Biochemist: The target is a quercetin dioxygenase-like cupin family protein from Nonomuraea.

Target sequence: MLTHLNAIPPIRIWKDVLARVVQGEQLTLAVVELPPHGLVPEHRHVNEQIGLCLQGTLTFRVGQETRGLGPGGTWRILAHVPHEAQAGPEGAVVVEVFAPVRDDWAELEQAAPATPRWPSPH

Starting nanobody sequence: EVQLVESGGGLVQPGGSLTLSCAASGFTVSRFTMAWYRQAPGKKRELVAAILVRGRTIYMDSVKGRFTISRDNAKNSVYLQMNSLRAEDTAVYYCARDGGSPRDFDSWGQGTLVTVSS

Structural biologist: Every structure and outcome here is a computed prediction, not a measurement.

Biochemist: Are I58K and D98E together predicted to strengthen binding?

Structural biologist: No, predicted binding gets far weaker. In the starting design, our template, the binder's Ile58 rests against target Val46 and Pro100. The binder's Asp98 touches target His45 and Val46 and hydrogen-bonds to the Val46 backbone. The edited nanobody has no reliable placement. A charge on that nonpolar patch or a longer acid at 98 could be responsible, but this design cannot separate them.

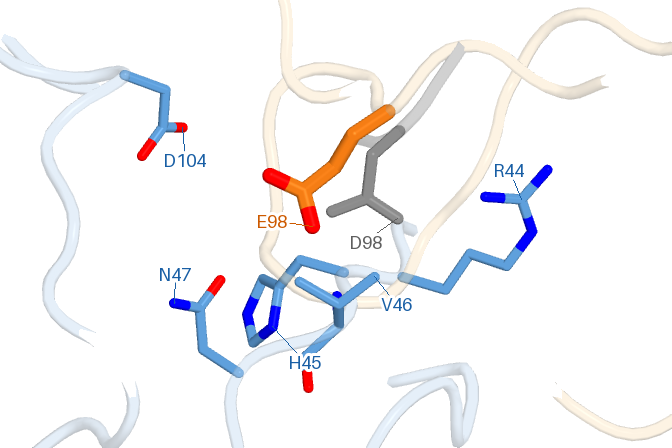
D98E, overlaid on the template's pose, with the old side chain gray, the new one orange and target Arg44, His45, Val46 and Asn47 blue. In every panel, a dashed line is a polar contact in that particular model; a bond that most other predictions lack is treated as absent in the text.

Biochemist: What is the expected outcome of D98S relative to the template?

Structural biologist: Binding is likely much impaired, and the model settles on no convincing pose. Serine is shorter than aspartate and uncharged, so in this version of CDR3 it may fail to hold target His45 and Val46.

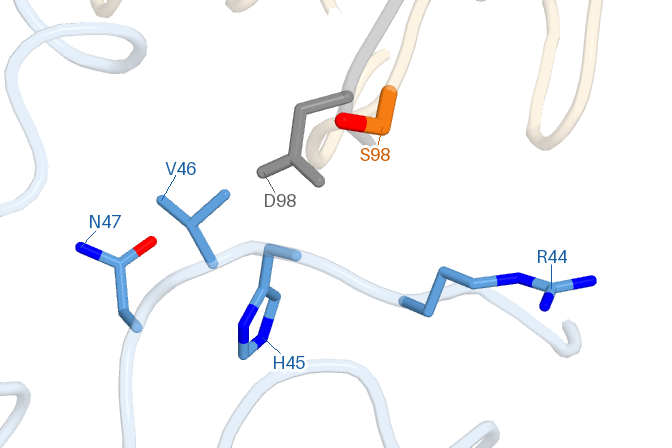
D98S beside target Arg44, His45, Val46 and Asn47.

Biochemist: Is L52Y likely to gain or lose affinity?

Structural biologist: It is predicted to lose a great deal. Leu52 in the binder's CDR2 fits against target Pro100 and Asp103, whereas the tyrosine design cannot be placed with confidence. The larger, rigid ring may not fit that space.

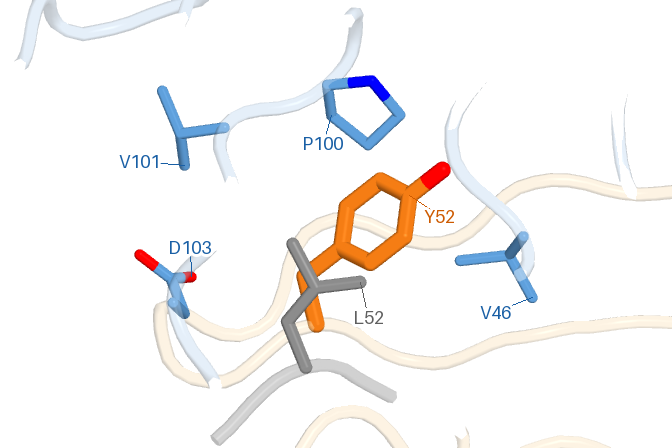
L52Y near target Val46, Pro100, Val101 and Asp103.

Biochemist: Is a design with A50L and R56Y predicted to bind worse than the template?

Structural biologist: Yes, far worse in the prediction, with no dependable pose. The binder's Ala50 only grazes target Val46, and its Arg56 hydrogen-bonds to the backbone of target Glu25. Leucine may crowd the first site, or tyrosine may fail to replace arginine's flexible reach at the second.

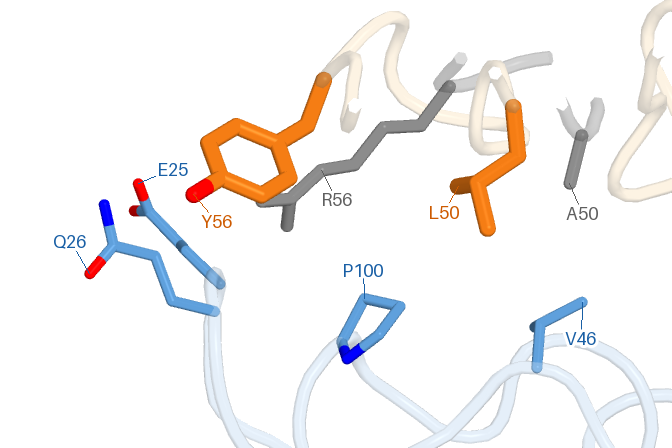
A50L and R56Y with target Glu25, Gln26, Val46 and Pro100.

Biochemist: True or false: F105G weakens predicted binding.

Structural biologist: False; predicted binding barely shifts. Neither phenylalanine nor glycine at this CDR3 position keeps a consistent contact with the target, so there seems little to lose. The template stays as it is.

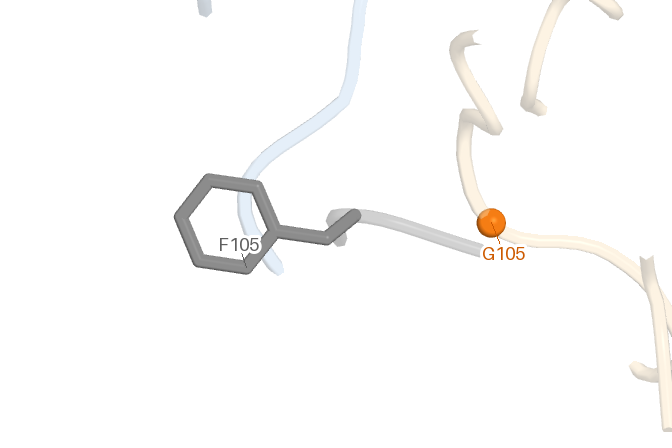
F105G, with the earlier binder overlaid on the new pose.

Biochemist: Is the D104G design expected to bind less well than the template?

Structural biologist: No, it is expected to bind far better, and it becomes the template. Binder position 104 makes no lasting target contact before or after, but its neighbours gain some. The binder's Phe105 now lies against target Trp14, while its Asp106 meets target His43 and hydrogen-bonds to the backbone of target Arg44. Glycine's backbone freedom, or the removal of a charge, may let CDR3 settle closer.

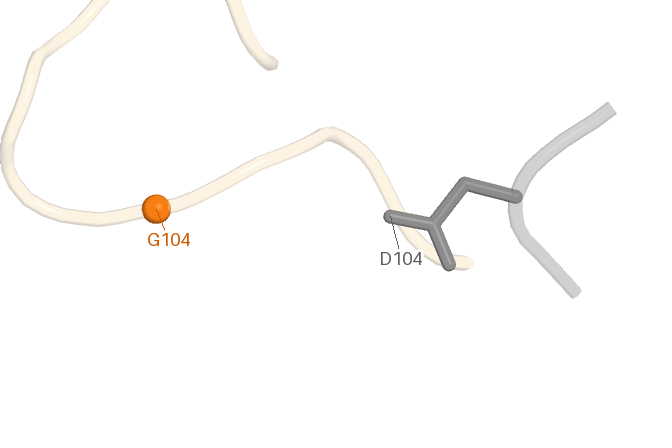
D104G, with the earlier binder overlaid on the new pose.

Biochemist: Does P102T strengthen binding in the model?

Structural biologist: No, modelled binding gets much weaker. The binder's Pro102 nestles against target Ile13 and Leu108, and with threonine the pose becomes uncertain. Proline probably both suits those nonpolar residues and restrains the loop's shape.

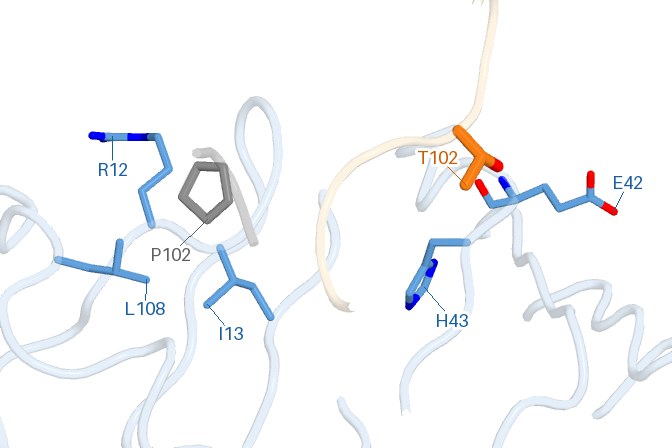
P102T, overlaid on the template's pose, near target Arg12, Ile13 and Leu108.

Biochemist: What should we expect from D98S and F105G together?

Structural biologist: Predicted binding improves, and both edits join D104G in the template. The binder's Ser98 keeps the packing against target His45 and Val46 and the bond to the Val46 backbone, though it gives up Asp98's salt bridge to target Arg44. The binder also loses Phe105's contacts with target Trp14 and Pro41, and those of Leu47 and Ala50 with target Val46. Meanwhile, the backbone of binder Gly99 gains a hydrogen bond to target Arg102.

In the starting design, D98S alone is very damaging and F105G is neutral, so context matters. A more flexible loop may accommodate serine, but neither edit can take the credit alone.

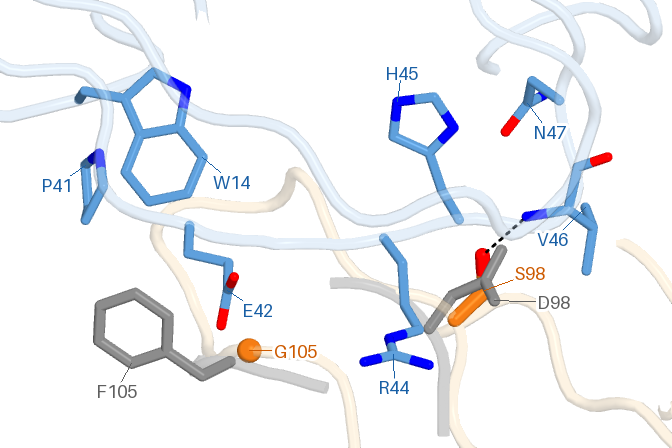
D98S and F105G with target Trp14, Pro41, Arg44, His45 and Val46.

Biochemist: Would G99P be expected to gain or lose affinity?

Structural biologist: It is expected to lose heavily, and no trustworthy pose emerges. The binder's Gly99 uses its backbone to bond with target Arg102 and the backbone of target Arg44. Proline has no amide hydrogen and restricts backbone angles, which probably disrupts an arrangement suited to glycine.

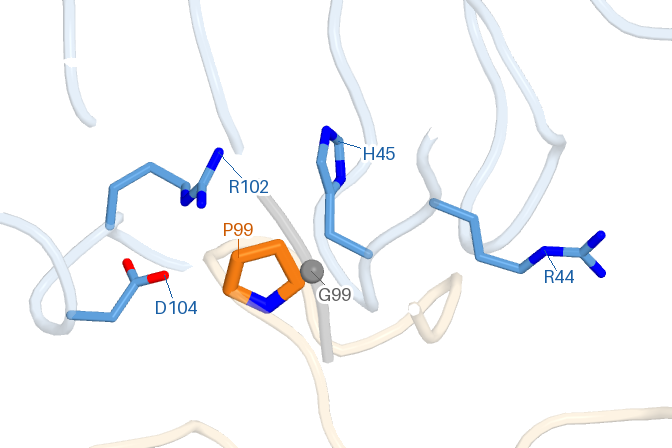
G99P, overlaid on the template's pose, beside target Arg44, His45 and Arg102.

Biochemist: Is V53L a worse binder than the template in the prediction?

Structural biologist: Yes, it is predicted to be worse. Like valine, leucine touches target Asp103 and Asp104 and bonds through its backbone to Asp103. The binder's Arg54 stops packing against target Asp103, while its Arg103 gains a bond to the backbone of target Asp104. The longer side chain may disturb CDR2, but this exchange of contacts does not clearly explain the loss.

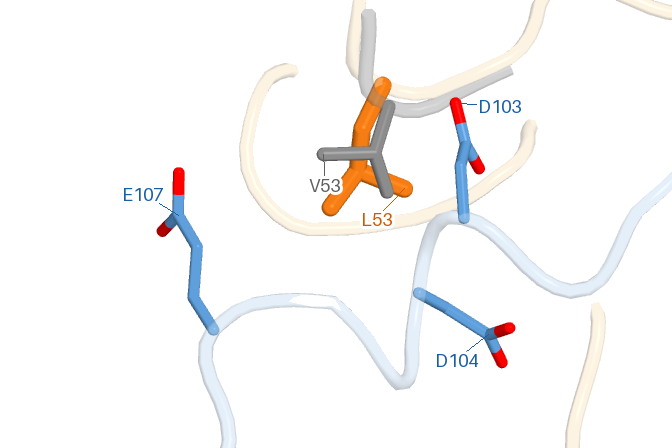
V53L near target Asp103, Asp104 and Glu107.

Biochemist: True or false: D106Q makes for a weaker predicted binder.

Structural biologist: True, predicted binding becomes far weaker. The binder's Asp106 forms a salt bridge with target Arg44 and bonds to its backbone. Glutamine still touches and hydrogen-bonds to that arginine, but cannot pair with its charge, which is probably the main cost. Binder Gly99 also loses its bond to target Arg102, and a new bond from binder Tyr37 to target His80 does not compensate.

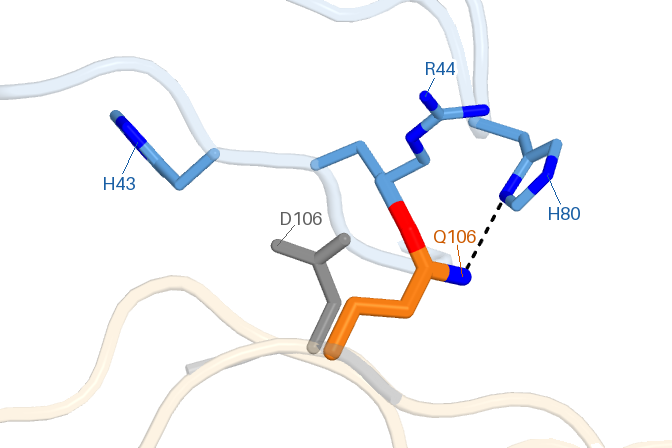
D106Q with target His43, Arg44 and His80.

Biochemist: On the current template, is L52Y modelled to bind less well?

Structural biologist: Yes, much less well in the model. The binder's Leu52 still sits against target Pro100 and Asp103, and tyrosine again leaves the placement unresolved. The CDR3 edits apparently make no extra room here.

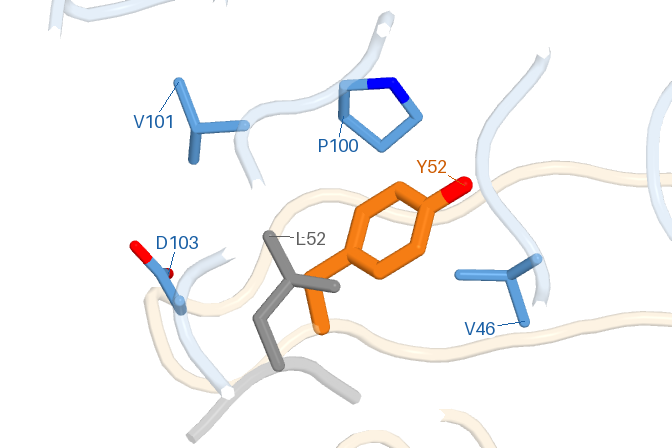
L52Y beside target Val46, Pro100, Val101 and Asp103.

Biochemist: Does V53K strengthen predicted binding?

Structural biologist: No, predicted binding falls sharply. The binder's Val53 lies against target Asp103 and Asp104, so a positive charge might look attractive, yet lysine yields no reliable pose. Together with the leucine result, this suggests that compact shape matters more here than complementary charge.

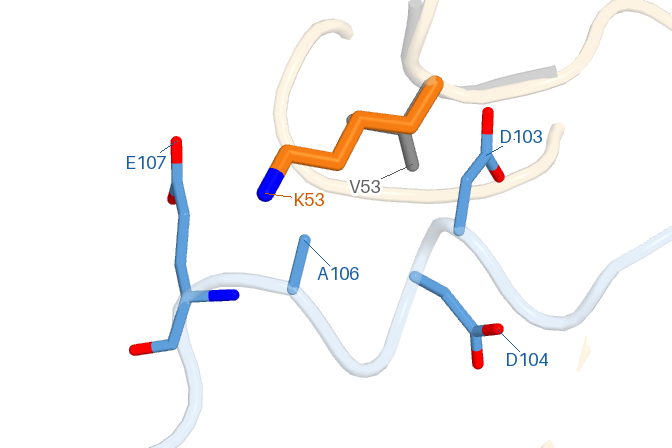
V53K near target Asp103, Asp104, Ala106 and Glu107.

Biochemist: How is G100W expected to compare with the template?

Structural biologist: Binding is likely to be severely impaired. The backbone of binder Gly100 bonds to target Arg102 and Trp105. Tryptophan keeps those bonds and adds packing against target Trp14, Val40, Pro41 and His43, but binder Gly99 loses its bond to target Arg102. Accommodating the ring may strain the loop.

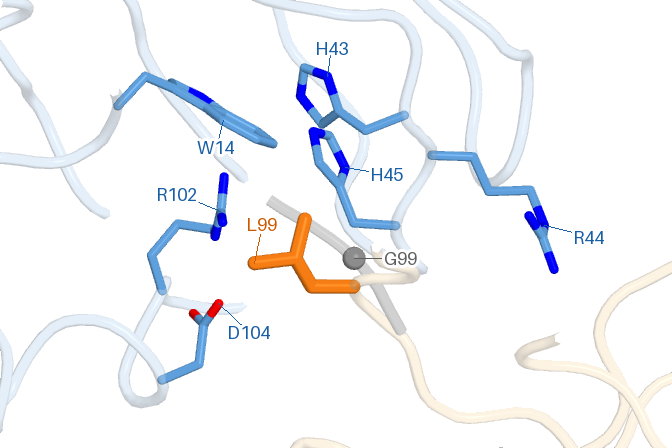
G99L beside target Trp14, His43, Arg44, His45 and Arg102.

Biochemist: Take G99L, which comes just ahead of G100W in the series. Is it likely to gain or lose affinity?

Structural biologist: It is predicted to lose a great deal. The backbone of binder Gly99 bonds to target Arg44 and Arg102, and with leucine no clear pose remains. Leucine retains the amide hydrogen that proline lacks, so the shared problem is more likely bulk or backbone geometry. Neither G99L nor G100W enters the template.

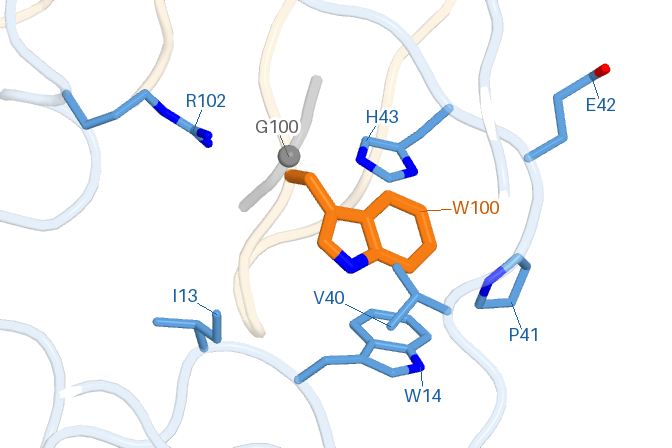
G100W with target Trp14, Val40, Pro41, His43 and Arg102.

Biochemist: Is G100F predicted to be worse than the template?

Structural biologist: Yes, its predicted binding is far worse. Phenylalanine preserves glycine's backbone bonds to target Arg102 and Trp105 and reaches target Ile13, Trp14, Val40, Pro41 and His43. As with tryptophan, the bond from binder Gly99 to target Arg102 disappears. Both rings seem to buy extra contact at the expense of loop geometry.

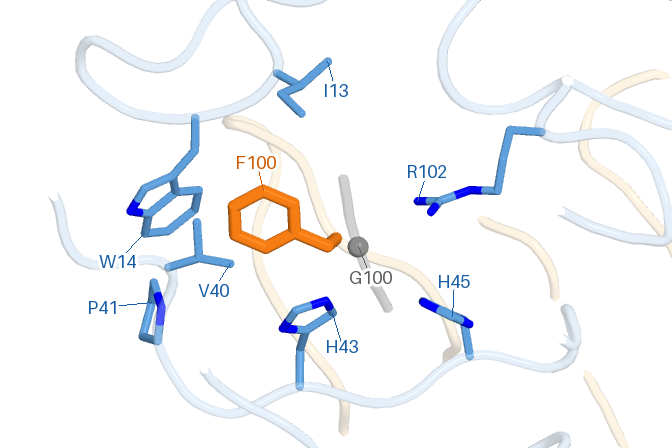
G100F with target Ile13, Trp14, Val40, Pro41 and His43.

Biochemist: True or false: V53K with R54H weakens modelled binding.

Structural biologist: True, modelled binding is much weaker, and the pose is uncertain. In the template, binder Val53 and Arg54 both touch target Asp103 and bond to it through their backbones. V53K is already very damaging alone, so histidine's own effect is unknown, except that it provides no rescue.

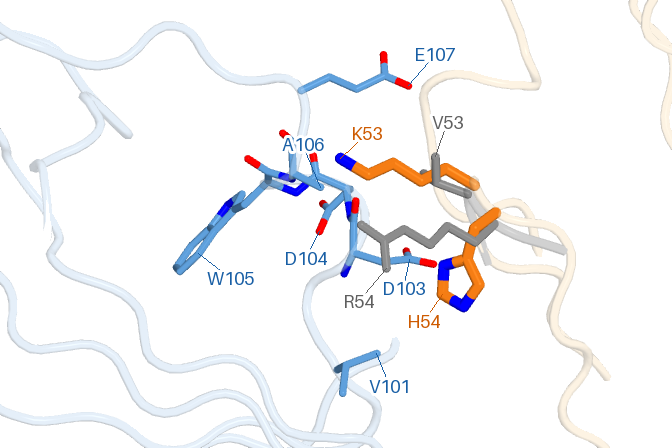
V53K and R54H, overlaid on the template's pose, near target Asp103, Asp104 and Glu107.

Biochemist: Is a design with T33N and D106S expected to bind less well?

Structural biologist: Yes, it is expected to bind far less well. The binder's Thr33 sits against target Val46, whereas asparagine only brushes that residue and others nearby. Binder Ser106 still touches target Arg44 but loses the salt bridge and backbone bond. Binder Val53 also loses its bond to target Asp103, while binder Arg103 gains one to the backbone of target Asp104. The lost charge echoes D106Q, though either edit could contribute.

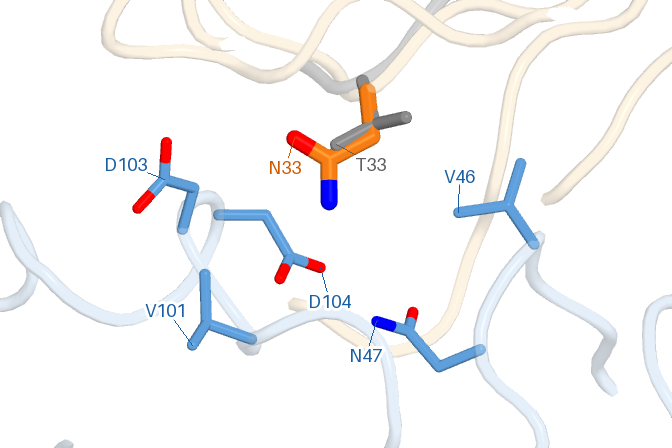
T33N near target Val46, Asn47, Val101, Asp103 and Asp104.

Biochemist: Which design is best overall?

Structural biologist: The one carrying D98S, D104G and F105G. It has a confidently modelled interface and is predicted to bind far better than the starting nanobody.

Its sequence: EVQLVESGGGLVQPGGSLTLSCAASGFTVSRFTMAWYRQAPGKKRELVAAILVRGRTIYMDSVKGRFTISRDNAKNSVYLQMNSLRAEDTAVYYCARSGGSPRGGDSWGQGTLVTVSS

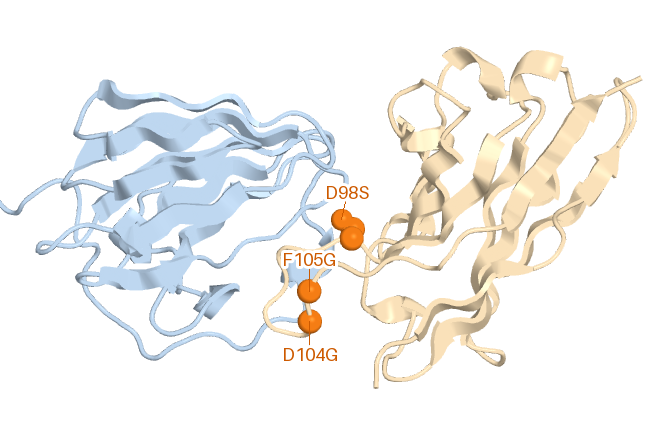
The whole final complex, with the target pale blue, the binder pale orange and the side chains that differ from the start as orange spheres.

Biochemist: What does this target want from a binder?

Structural biologist: The predictions favor a CDR3 that brings its backbone close. The binder's Gly99 and Gly100 between them bond to target Arg44, Arg102 and Trp105, apparently helped by glycine at binder position 104. They also favor an acid at 106 for target Arg44 and proline at 102 for target Ile13 and Leu108. Serine at 98 suits target His45 and Val46 when binder positions 104 and 105 are both glycine.

In CDR2, they favor modest aliphatic side chains, with Leu52 against target Pro100 and Val53 against target Asp103 and Asp104. The backbones of binder Val53 and Arg54 hold target Asp103, and binder Arg56 bonds to target Glu25 and Gln26. The binder's Thr33, Tyr37, Ile58 and Trp108 add packing against target Val46, His80, Pro100 and Arg44, respectively.

The predictions argue against replacing the binder's glycines at 99 and 100, enlarging 52 or 53, or removing the charge at 106. Added contact is a poor guide here when it disturbs the backbone bonds already in place.